The target is a transcriptional regulator from Microbacteriaceae, possibly one domain of the full protein.

Target sequence: MAEAAFDELIHAPARLRICGILRRVDQIDFTVLRDTLGIADASLSKHLRALADTGYVSSRKASSAGRTDRRQLTWLTLTPTGRRAFDGHVAALAEIAGEASPQGEAPTGASISAGPVP

Starting nanobody (both chains are numbered sequentially): QVQLVESGGGSVQAGGSLRLSCAASGYTYSANYMAWFRQAPGKGDERVAVIIRSLDITNYADSVKGRFTISQDNAKNTVYLQMNSLKPEDTALYYCASPSVNPDDDPFENWGQGTQVTVSS

Predicted starting complex, target first:
Amino acid sequence: MAEAAFDELIHAPARLRICGILRRVDQIDFTVLRDTLGIADASLSKHLRALADTGYVSSRKASSAGRTDRRQLTWLTLTPTGRRAFDGHVAALAEIAGEASPQGEAPTGASISAGPVP
Amino acid sequence: QVQLVESGGGSVQAGGSLRLSCAASGYTYSANYMAWFRQAPGKGDERVAVIIRSLDITNYADSVKGRFTISQDNAKNTVYLQMNSLKPEDTALYYCASPSVNPDDDPFENWGQGTQVTVSS
């Protein structure tokens, strides 16, 4: 299980969507990811560089599937470190959004309320 | 260990339609990234459509956009390619493929044997 850990790099809206897609495939190419996000090449490249610099995403140039010559595509993968970071971030968001217990409660036993029963 | 089996190819006149199927079997890599490729005689392979099955995201090559539609049937573990307004230049061997799950092996995909589509003018 991933330990909850809010990640500010992943929390940016575009990078959150990138990681969410990458978490659910083993790899995806740049063109499909760009078109899915609806953003420009330069914008996606900048986000991927930020994620790669932290070690969350790796890329490689390789041809697509096929049996003969291929154009080279840039393939993107969420690394094991990136998967743990994303899962931890999702866990942190879940605690914020609805699974968190009230924090202001007294720990144990004794009531915080003043009076005993009436 | 994933096997991909294509069906639905055949001969049609220009302007016609065909629906291809790609059935996946074998143990359990959910083939989330599934693609249709085509190989025309004397040409390299072209990726014509992609589906990210878990997210139902689709993508198309410009050469087929608006004419081809990739879809899936979750219950049958099958991906389809609906091909409308077919042109002679769509004549090719069509095959489906998915990327390897092992990042250290050849990143290239499990693939089927293909199904021939021939479009007469």

All structures and binding changes described here are computed predictions, not laboratory measurements.

## Round 1: CDR1 and CDR2

Evaluating Y29I, Y33G, L55R and I57V together suggests much poorer binding to the target. The starting design remains the reference.

In that design, binder Y33 lies against target I28 and W75 and hydrogen-bonds to D29. Binder L55 meets target I21 and R24, binder I57 meets target T36, and binder Y29 has no stable partner. The variant cannot be placed reliably. Removing the Y33 ring and bringing a positive charge near target R24 are both plausible causes.

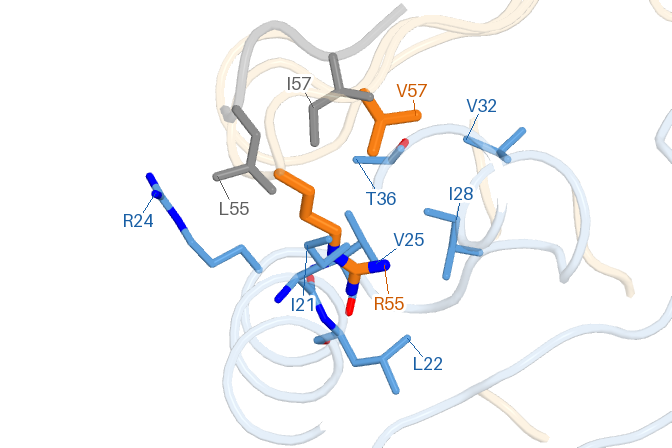
L55R and I57V laid onto the earlier pose near target I21, R24 and T36, with old side chains gray, new ones orange and target residues blue. The close-ups each come from a single predicted structure, whose polar contacts are dashed; the text goes by what most predictions agree on, which may be fewer bonds.

## Round 2: CDR2 and position 99

Here S54G, I57Y, N59G and P99T are examined. Predicted binding is greatly diminished, and the swaps are dropped.

Binder I57 and N59 normally rest on a target helix, I57 against T36 and N59 against V32 with a hydrogen bond to D35. Binder S54 grazes target R24, and binder P99 contacts target Q27. No dependable pose emerges for the variant. Glycine cannot make the N59 side-chain bond and tyrosine may crowd the helix, but neither effect is isolated.

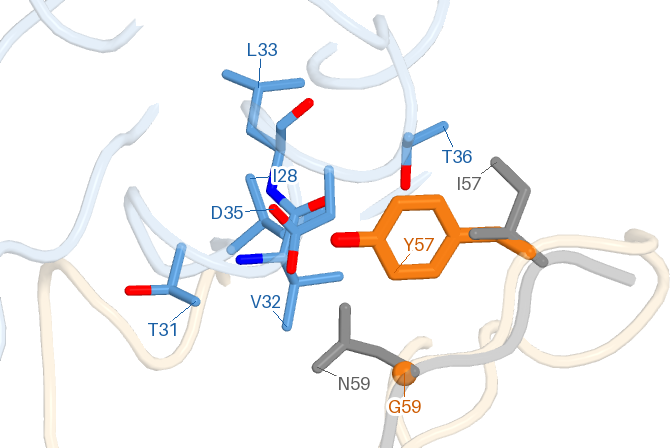
N59G and I57Y laid onto the earlier pose beside target V32, D35 and T36.

## Round 3: CDR1 and CDR3

With A31I, V101T and F108Y applied, binding is predicted to be reduced. The reference stands.

Binder F108 lies along target A62 through A65, whereas Y108 keeps only S64 from that stretch and picks up W75. Binder T101 sits more loosely against target D26 than valine does, and position 31 stays out of contact. Binder P107 and Q113 also lose their links to target R60 and R67, so a general loosening around CDR3 may explain the decline.

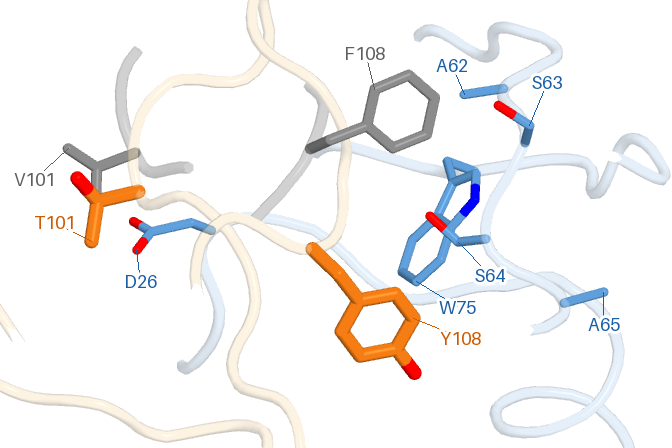
F108Y and V101T with target D26, A62 through A65, and W75.

## Round 4: CDR2 and CDR3

The combination of S54W, A97V and P99N seems, in the model, to hurt binding badly. It is not kept.

The nanobody adopts a different pose. Binder W54, replacing a serine at the fringe of target R24, hydrogen-bonds to target S45 and presses against L48, R49 and A52. Binder position 97 loses its faint contact with target A65, and position 99 leaves target Q27 to skim A42. The new contacts apparently do not make up for leaving the original arrangement.

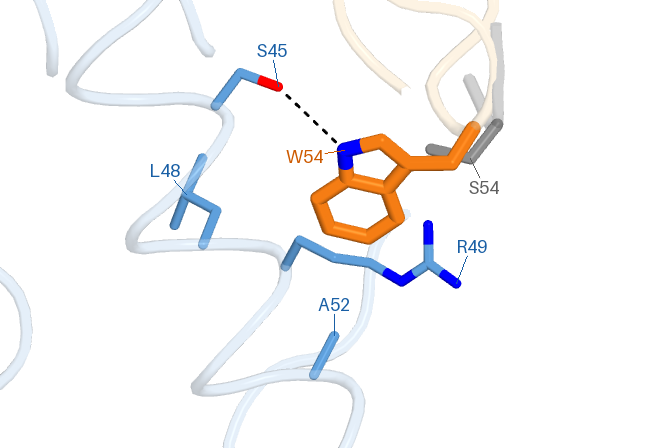
S54W, with the old binder laid onto the new pose, beside target S45, L48, R49 and A52.

## Round 5: Tyrosine at 55

For the L55Y variant, the interface is predicted to bind worse, so leucine stays.

Binder Y55 retains the contacts of leucine with target I21 and R24, and it also reaches G20 and hydrogen-bonds to its backbone. These additions do not explain the decline. A rigid ring may simply fit this helical surface less well than an aliphatic side chain.

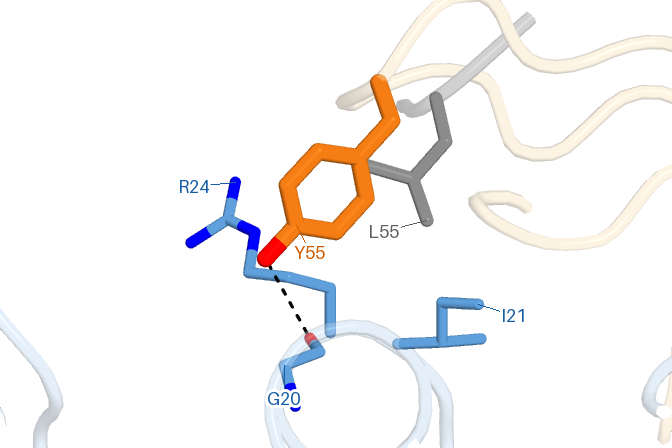
L55Y beside target G20, I21 and R24.

## Round 6: Phenylalanine at 55

Evaluating L55F suggests poorer binding as well, and the reference is unchanged.

Like tyrosine, binder F55 covers target G20 in addition to I21 and R24, while binder P107 loses contact with target R60. Since both aromatic swaps fall short, the size or shape of the ring is a likelier problem than the tyrosine hydroxyl.

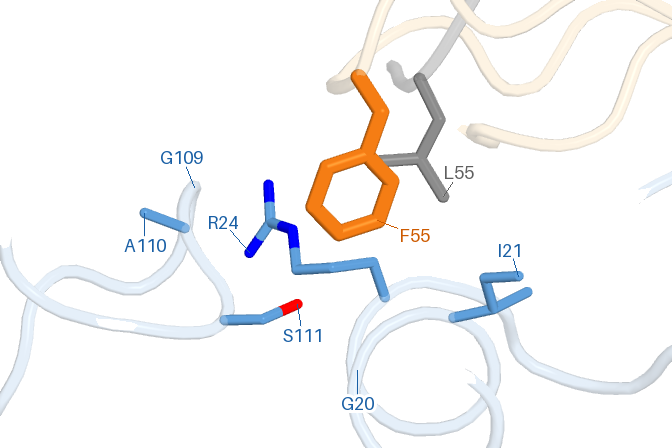
L55F beside target G20, I21 and R24.

## Round 7: Position 33 and CDR2

Here Y33F, V50T, I52T and I57V are examined. Modelled binding is sharply diminished, and none is retained.

In the reference, binder V50, I52 and I57 cover target V32, I28 and T36, respectively. The threonines add polarity to this largely hydrophobic patch, valine shortens position 57, and F33 lacks the hydroxyl for bonding to target D29. Each swap is modest, but together they leave the binding mode unresolved.

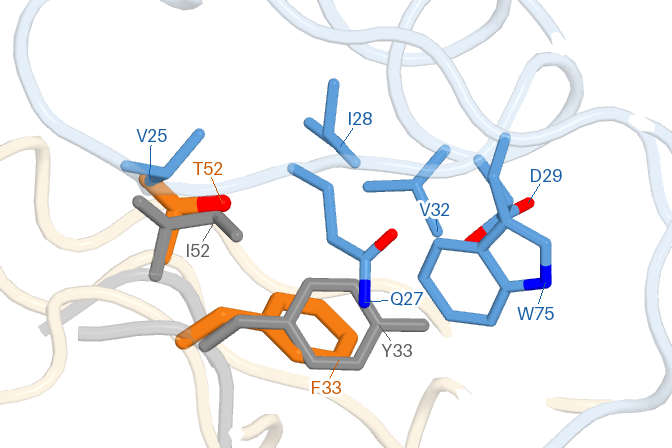
Y33F and I52T laid onto the earlier pose near target I28, D29 and W75.

## Round 8: All three CDRs

With Y33N, I57Y, N59Y and F108M applied, binding is expected to be much reduced. The reference holds.

The swaps remove the binder rings that contact target I28 and W75 (Y33) and A62 through A65 (F108). They also introduce two bulky tyrosines where binder I57 and N59 meet the target helix bearing V32, D35 and T36. The model finds no trustworthy placement, and the blame cannot be divided.

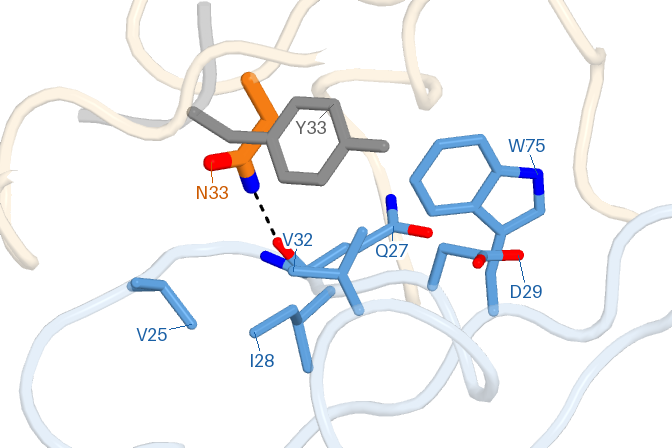
Y33N near target I28, D29 and W75.

## Round 9: Methionine at 52

I52M seems to matter little for predicted binding, and isoleucine is kept.

Binder M52 preserves the contact with target I28 and extends to V25, which binder L55 now touches too. Binder F37 and P107 lose contact with target A65 and R60. Methionine is flexible and hydrophobic, which probably lets it cover the same nonpolar surface.

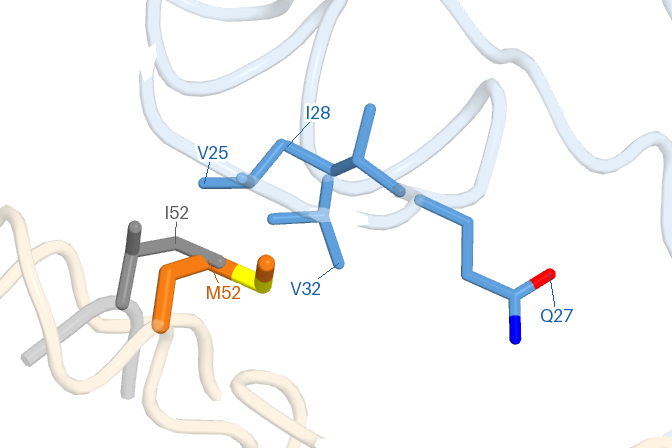
I52M beside target V25 and I28.

## Round 10: Positions 33, 52 and 108

For the variant carrying Y33W, I52S and F108I, the interface is computed to bind far worse. It is discarded.

Binder Y33 and I52 both rest on target I28 in the reference. Tryptophan enlarges the first and lacks its hydroxyl, while serine strips most of the nonpolar surface from the second. Isoleucine replaces the binder ring along target A62 through A65. The pose is too uncertain to show which swap matters most.

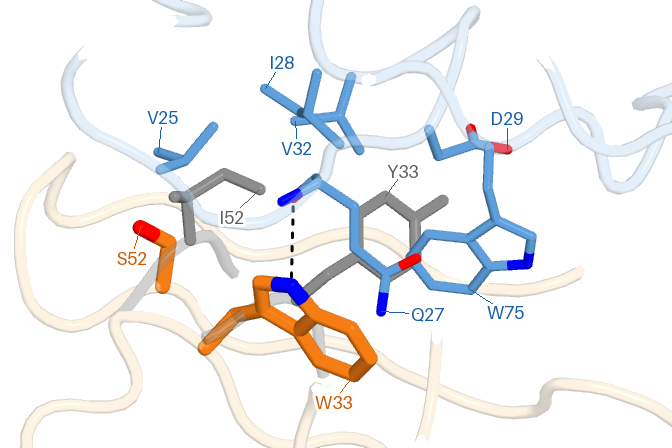
Y33W and I52S near target I28, D29 and W75.

## Round 11: Alanine at 33

Evaluating Y33A alone suggests much poorer binding, so tyrosine stays.

Binder A33 makes no lasting contact, giving up the packing against target I28 and W75 and the hydrogen bond to D29. Binder N32, L55 and P107 also lose links to target R24, I21 and R60, although P107 gains Q27. This single swap marks Y33 as a likely anchor and may help explain the earlier losses in variants that replace it.

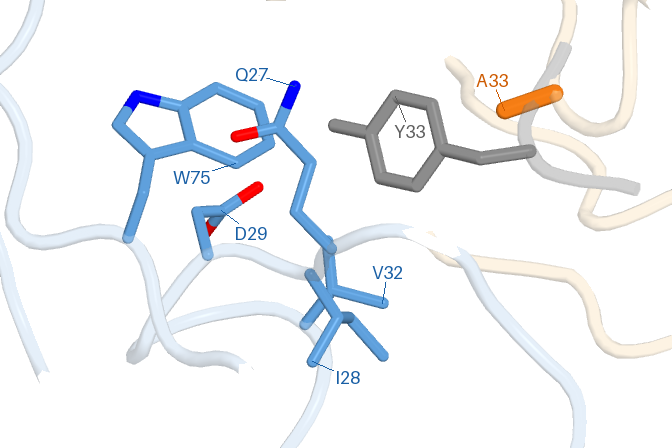
Y33A near target I28, D29 and W75.

## Round 12: Serine at 106

Here D106S is examined. Predicted binding is enhanced, and the variant becomes the reference.

Binder D106 has no consistent partner, and serine only brushes target S63. The neighboring binder P107 now also meets target S63, and binder L55 trades target I21 for V25. Binder N32 loses its bond to the target R24 backbone, and binder Y33 loses contact with target I28. The gain may be indirect, with a small neutral residue letting CDR3 settle differently.

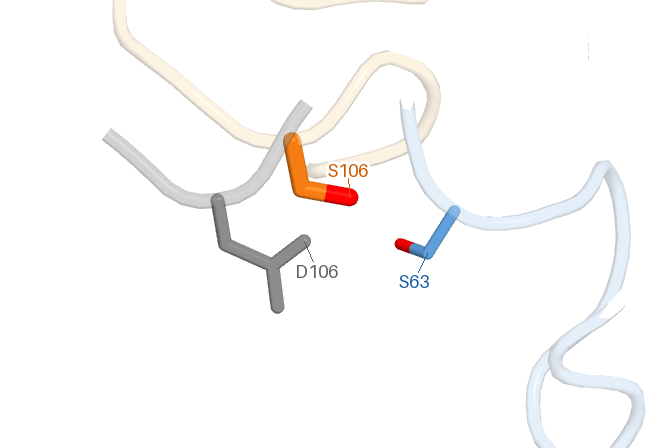
D106S, with the old binder laid onto the new pose, beside target S63.

## Round 13: Position 55 and CDR3

With L55V, P99I, V101R and E109W applied, binding is predicted to be enhanced. All four enter the reference.

The pose shifts. Binder R101, replacing a valine that only skims target D26, forms a salt bridge with that residue, bonds to its backbone and contacts Q27. Binder W109, replacing an unengaged glutamate, lies against target S64, L73 and W75 and pairs its backbone with that of S63. Binder I99 sits more firmly than proline on target Q27 and W75, while V55 keeps the contacts with target R24 and V25.

Elsewhere, the binder D104 backbone gains a bond to target R60, and framework D45 loses its bonds to target R67 and T68. Charge pairing and added nonpolar contact could both contribute, but no single swap can be credited.

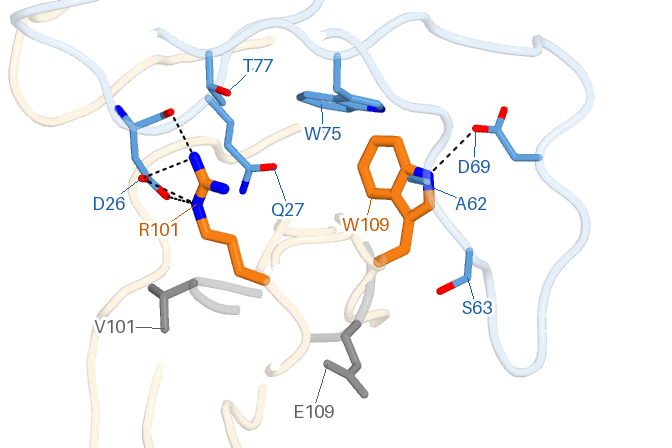
E109W and V101R with target D26, Q27, S63 and W75.

## Round 14: Positions 99, 101 and 108

The set I99R, R101E and F108W seems to hurt modelled binding and is not carried forward.

Binder E101 puts a negative charge beside target D26, replacing the salt bridge. Binder R99 still contacts target Q27 and W75 and adds a hydrogen bond to Q27, but its positive charge lies near target R60. Binder W108 meets target S63 more loosely than phenylalanine does. The two like-charge pairings offer a plausible explanation.

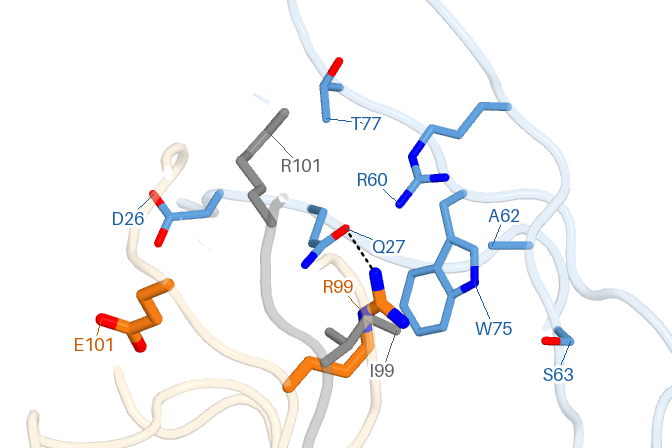
I99R and R101E with target D26, Q27, R60 and W75.

## Round 15: Valine at 99

For the I99V variant, the interface is predicted to bind about the same. Isoleucine remains.

The shorter binder side chain keeps target W75 but no longer reaches Q27. Binder R101 loses its salt bridge and P107 loses links to target R60 and S63, while framework F37 and D45 gain contacts with the target loop at G66 and R67. Either these changes offset each other or the lost contacts contribute little.

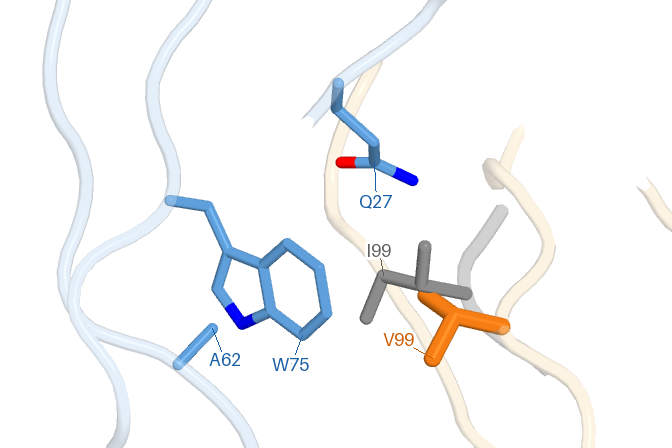
I99V with target Q27 and W75.

## Round 16: Positions 32, 99 and 109

Evaluating N32D, I99P and W109E suggests roughly unchanged binding, and the reference is retained.

Binder D32 engages target D26 more closely than asparagine and bonds to its backbone, despite their like charges. Binder P99 keeps target Q27 and W75, whereas E109 gives up the tryptophan's packing and only grazes target S63 and S64. Two swaps from round 13 are thus reversed at no clear cost. Neither appears essential, although D32 or new framework contacts with target A65 and G66 may compensate.

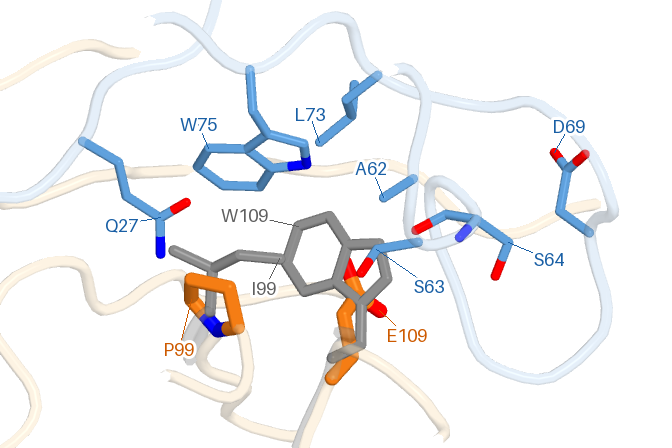
W109E and I99P with target Q27, S63, S64, L73 and W75.

## Round 17: Positions 28, 29 and 53

Here T28D, Y29G and R53G are examined. Computed binding is enhanced, and this design becomes the reference.

None of these binder positions holds a stable target contact before or after. Elsewhere, framework F37 gains target A65 and G66, and framework Q39 hydrogen-bonds to target T68. Binder P107 and F108 lose links to target S63, and Y33 loses packing against target D29. Direct contacts do not explain the gain, which may reflect altered loop flexibility or charge.

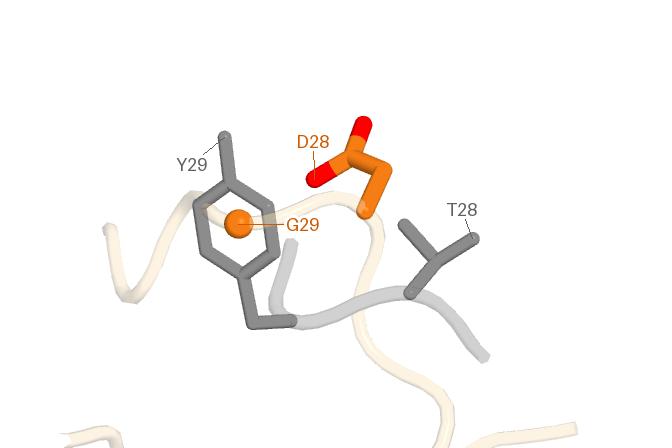
T28D and Y29G, with no target residue close enough to be drawn.

## Round 18: Proline at 99

With I99P applied alone, binding is predicted to be maintained. The reference keeps isoleucine.

Binder P99 contacts target Q27 as well as W75, and the binder S100 backbone gains a bond to Q27. In exchange, binder R101 loses its bond to the target D26 backbone, and P107 leaves target Q27. Isoleucine, valine and proline all seem able to supply a compact nonpolar contact with target W75.

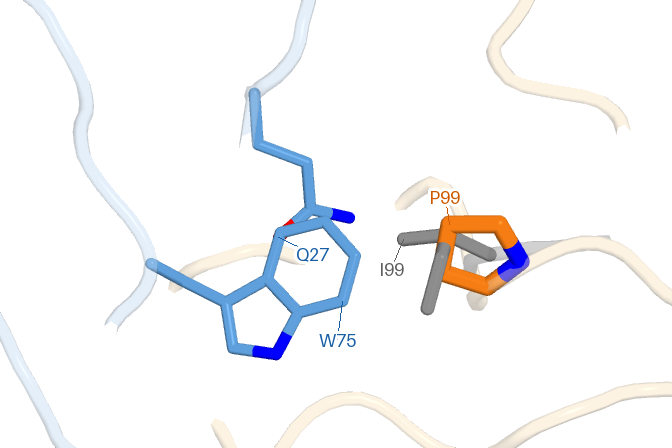
I99P with target Q27 and W75.

## Round 19: Positions 52, 99 and 107

Together, I52R, I99L and P107S seem to hurt predicted binding severely, and they are rejected.

Arginine brings a charge to where binder I52 covers the hydrophobic target residues V25 and I28. Serine removes the binder P107 ring from target Q27, A62 and W75 and may loosen CDR3. Leucine is a milder change for binder I99, which also rests on target W75. No credible pose is obtained, so these explanations remain tentative.

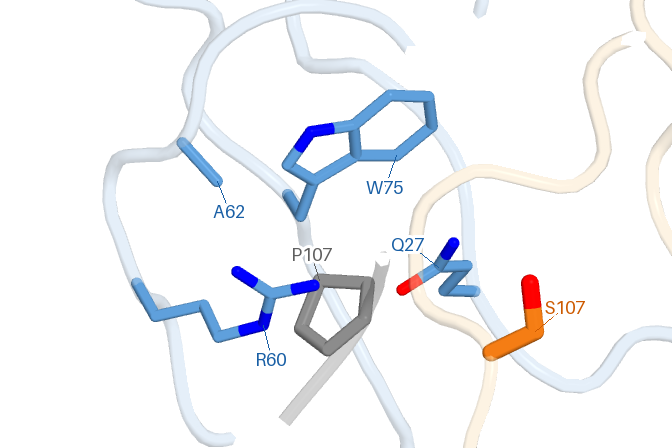
P107S near target Q27, A62 and W75.

## The final design and what the target favors

The best design is that of round 17, carrying T28D, Y29G, R53G, L55V, P99I, V101R, D106S and E109W. Its predicted binding is far better than that of the start, and its interface is modelled with confidence.

Final sequence: QVQLVESGGGSVQAGGSLRLSCAASGYDGSANYMAWFRQAPGKGDERVAVIIGSVDITNYADSVKGRFTISQDNAKNTVYLQMNSLKPEDTALYYCASISRNPDDSPFWNWGQGTQVTVSS

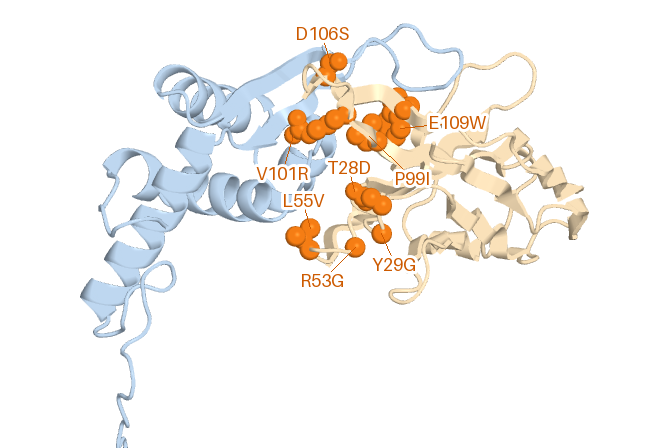
The final complex, with the target pale blue, the binder pale orange and side chains that differ from the start as orange spheres.

The predictions favor tyrosine at binder position 33, where it spans target I28 and W75 and hydrogen-bonds to D29. Around it, they favor nonpolar residues at binder positions 50, 52, 55 and 57, covering target R24, V25, I28, V32 and T36, with binder N59 bonding to target D35. Position 52 accepts isoleucine or methionine, and position 55 suits leucine or valine.

In CDR3, the predictions favor serine over aspartate at 106 and accept several compact nonpolar residues at 99. Binder P107 and W109 add cover on target W75, and binder R101 bonds to the target D26 backbone, although the individual value of these contacts is unproven.

The framework also carries much of the modelled interface, though it is never varied. Binder R47 forms a salt bridge with target D29, while binder F37, Q39, D45, Y95 and W111 through Q113 hold the target loop from A65 to T68.

The predictions most clearly disfavor truncating binder Y33 or placing an aromatic ring at 55. Combined swaps also argue, less directly, against polar or charged residues at binder position 52, tyrosine at 57, and pairing an arginine at 99 with a glutamate at 101, which sets like charges beside target R60 and D26.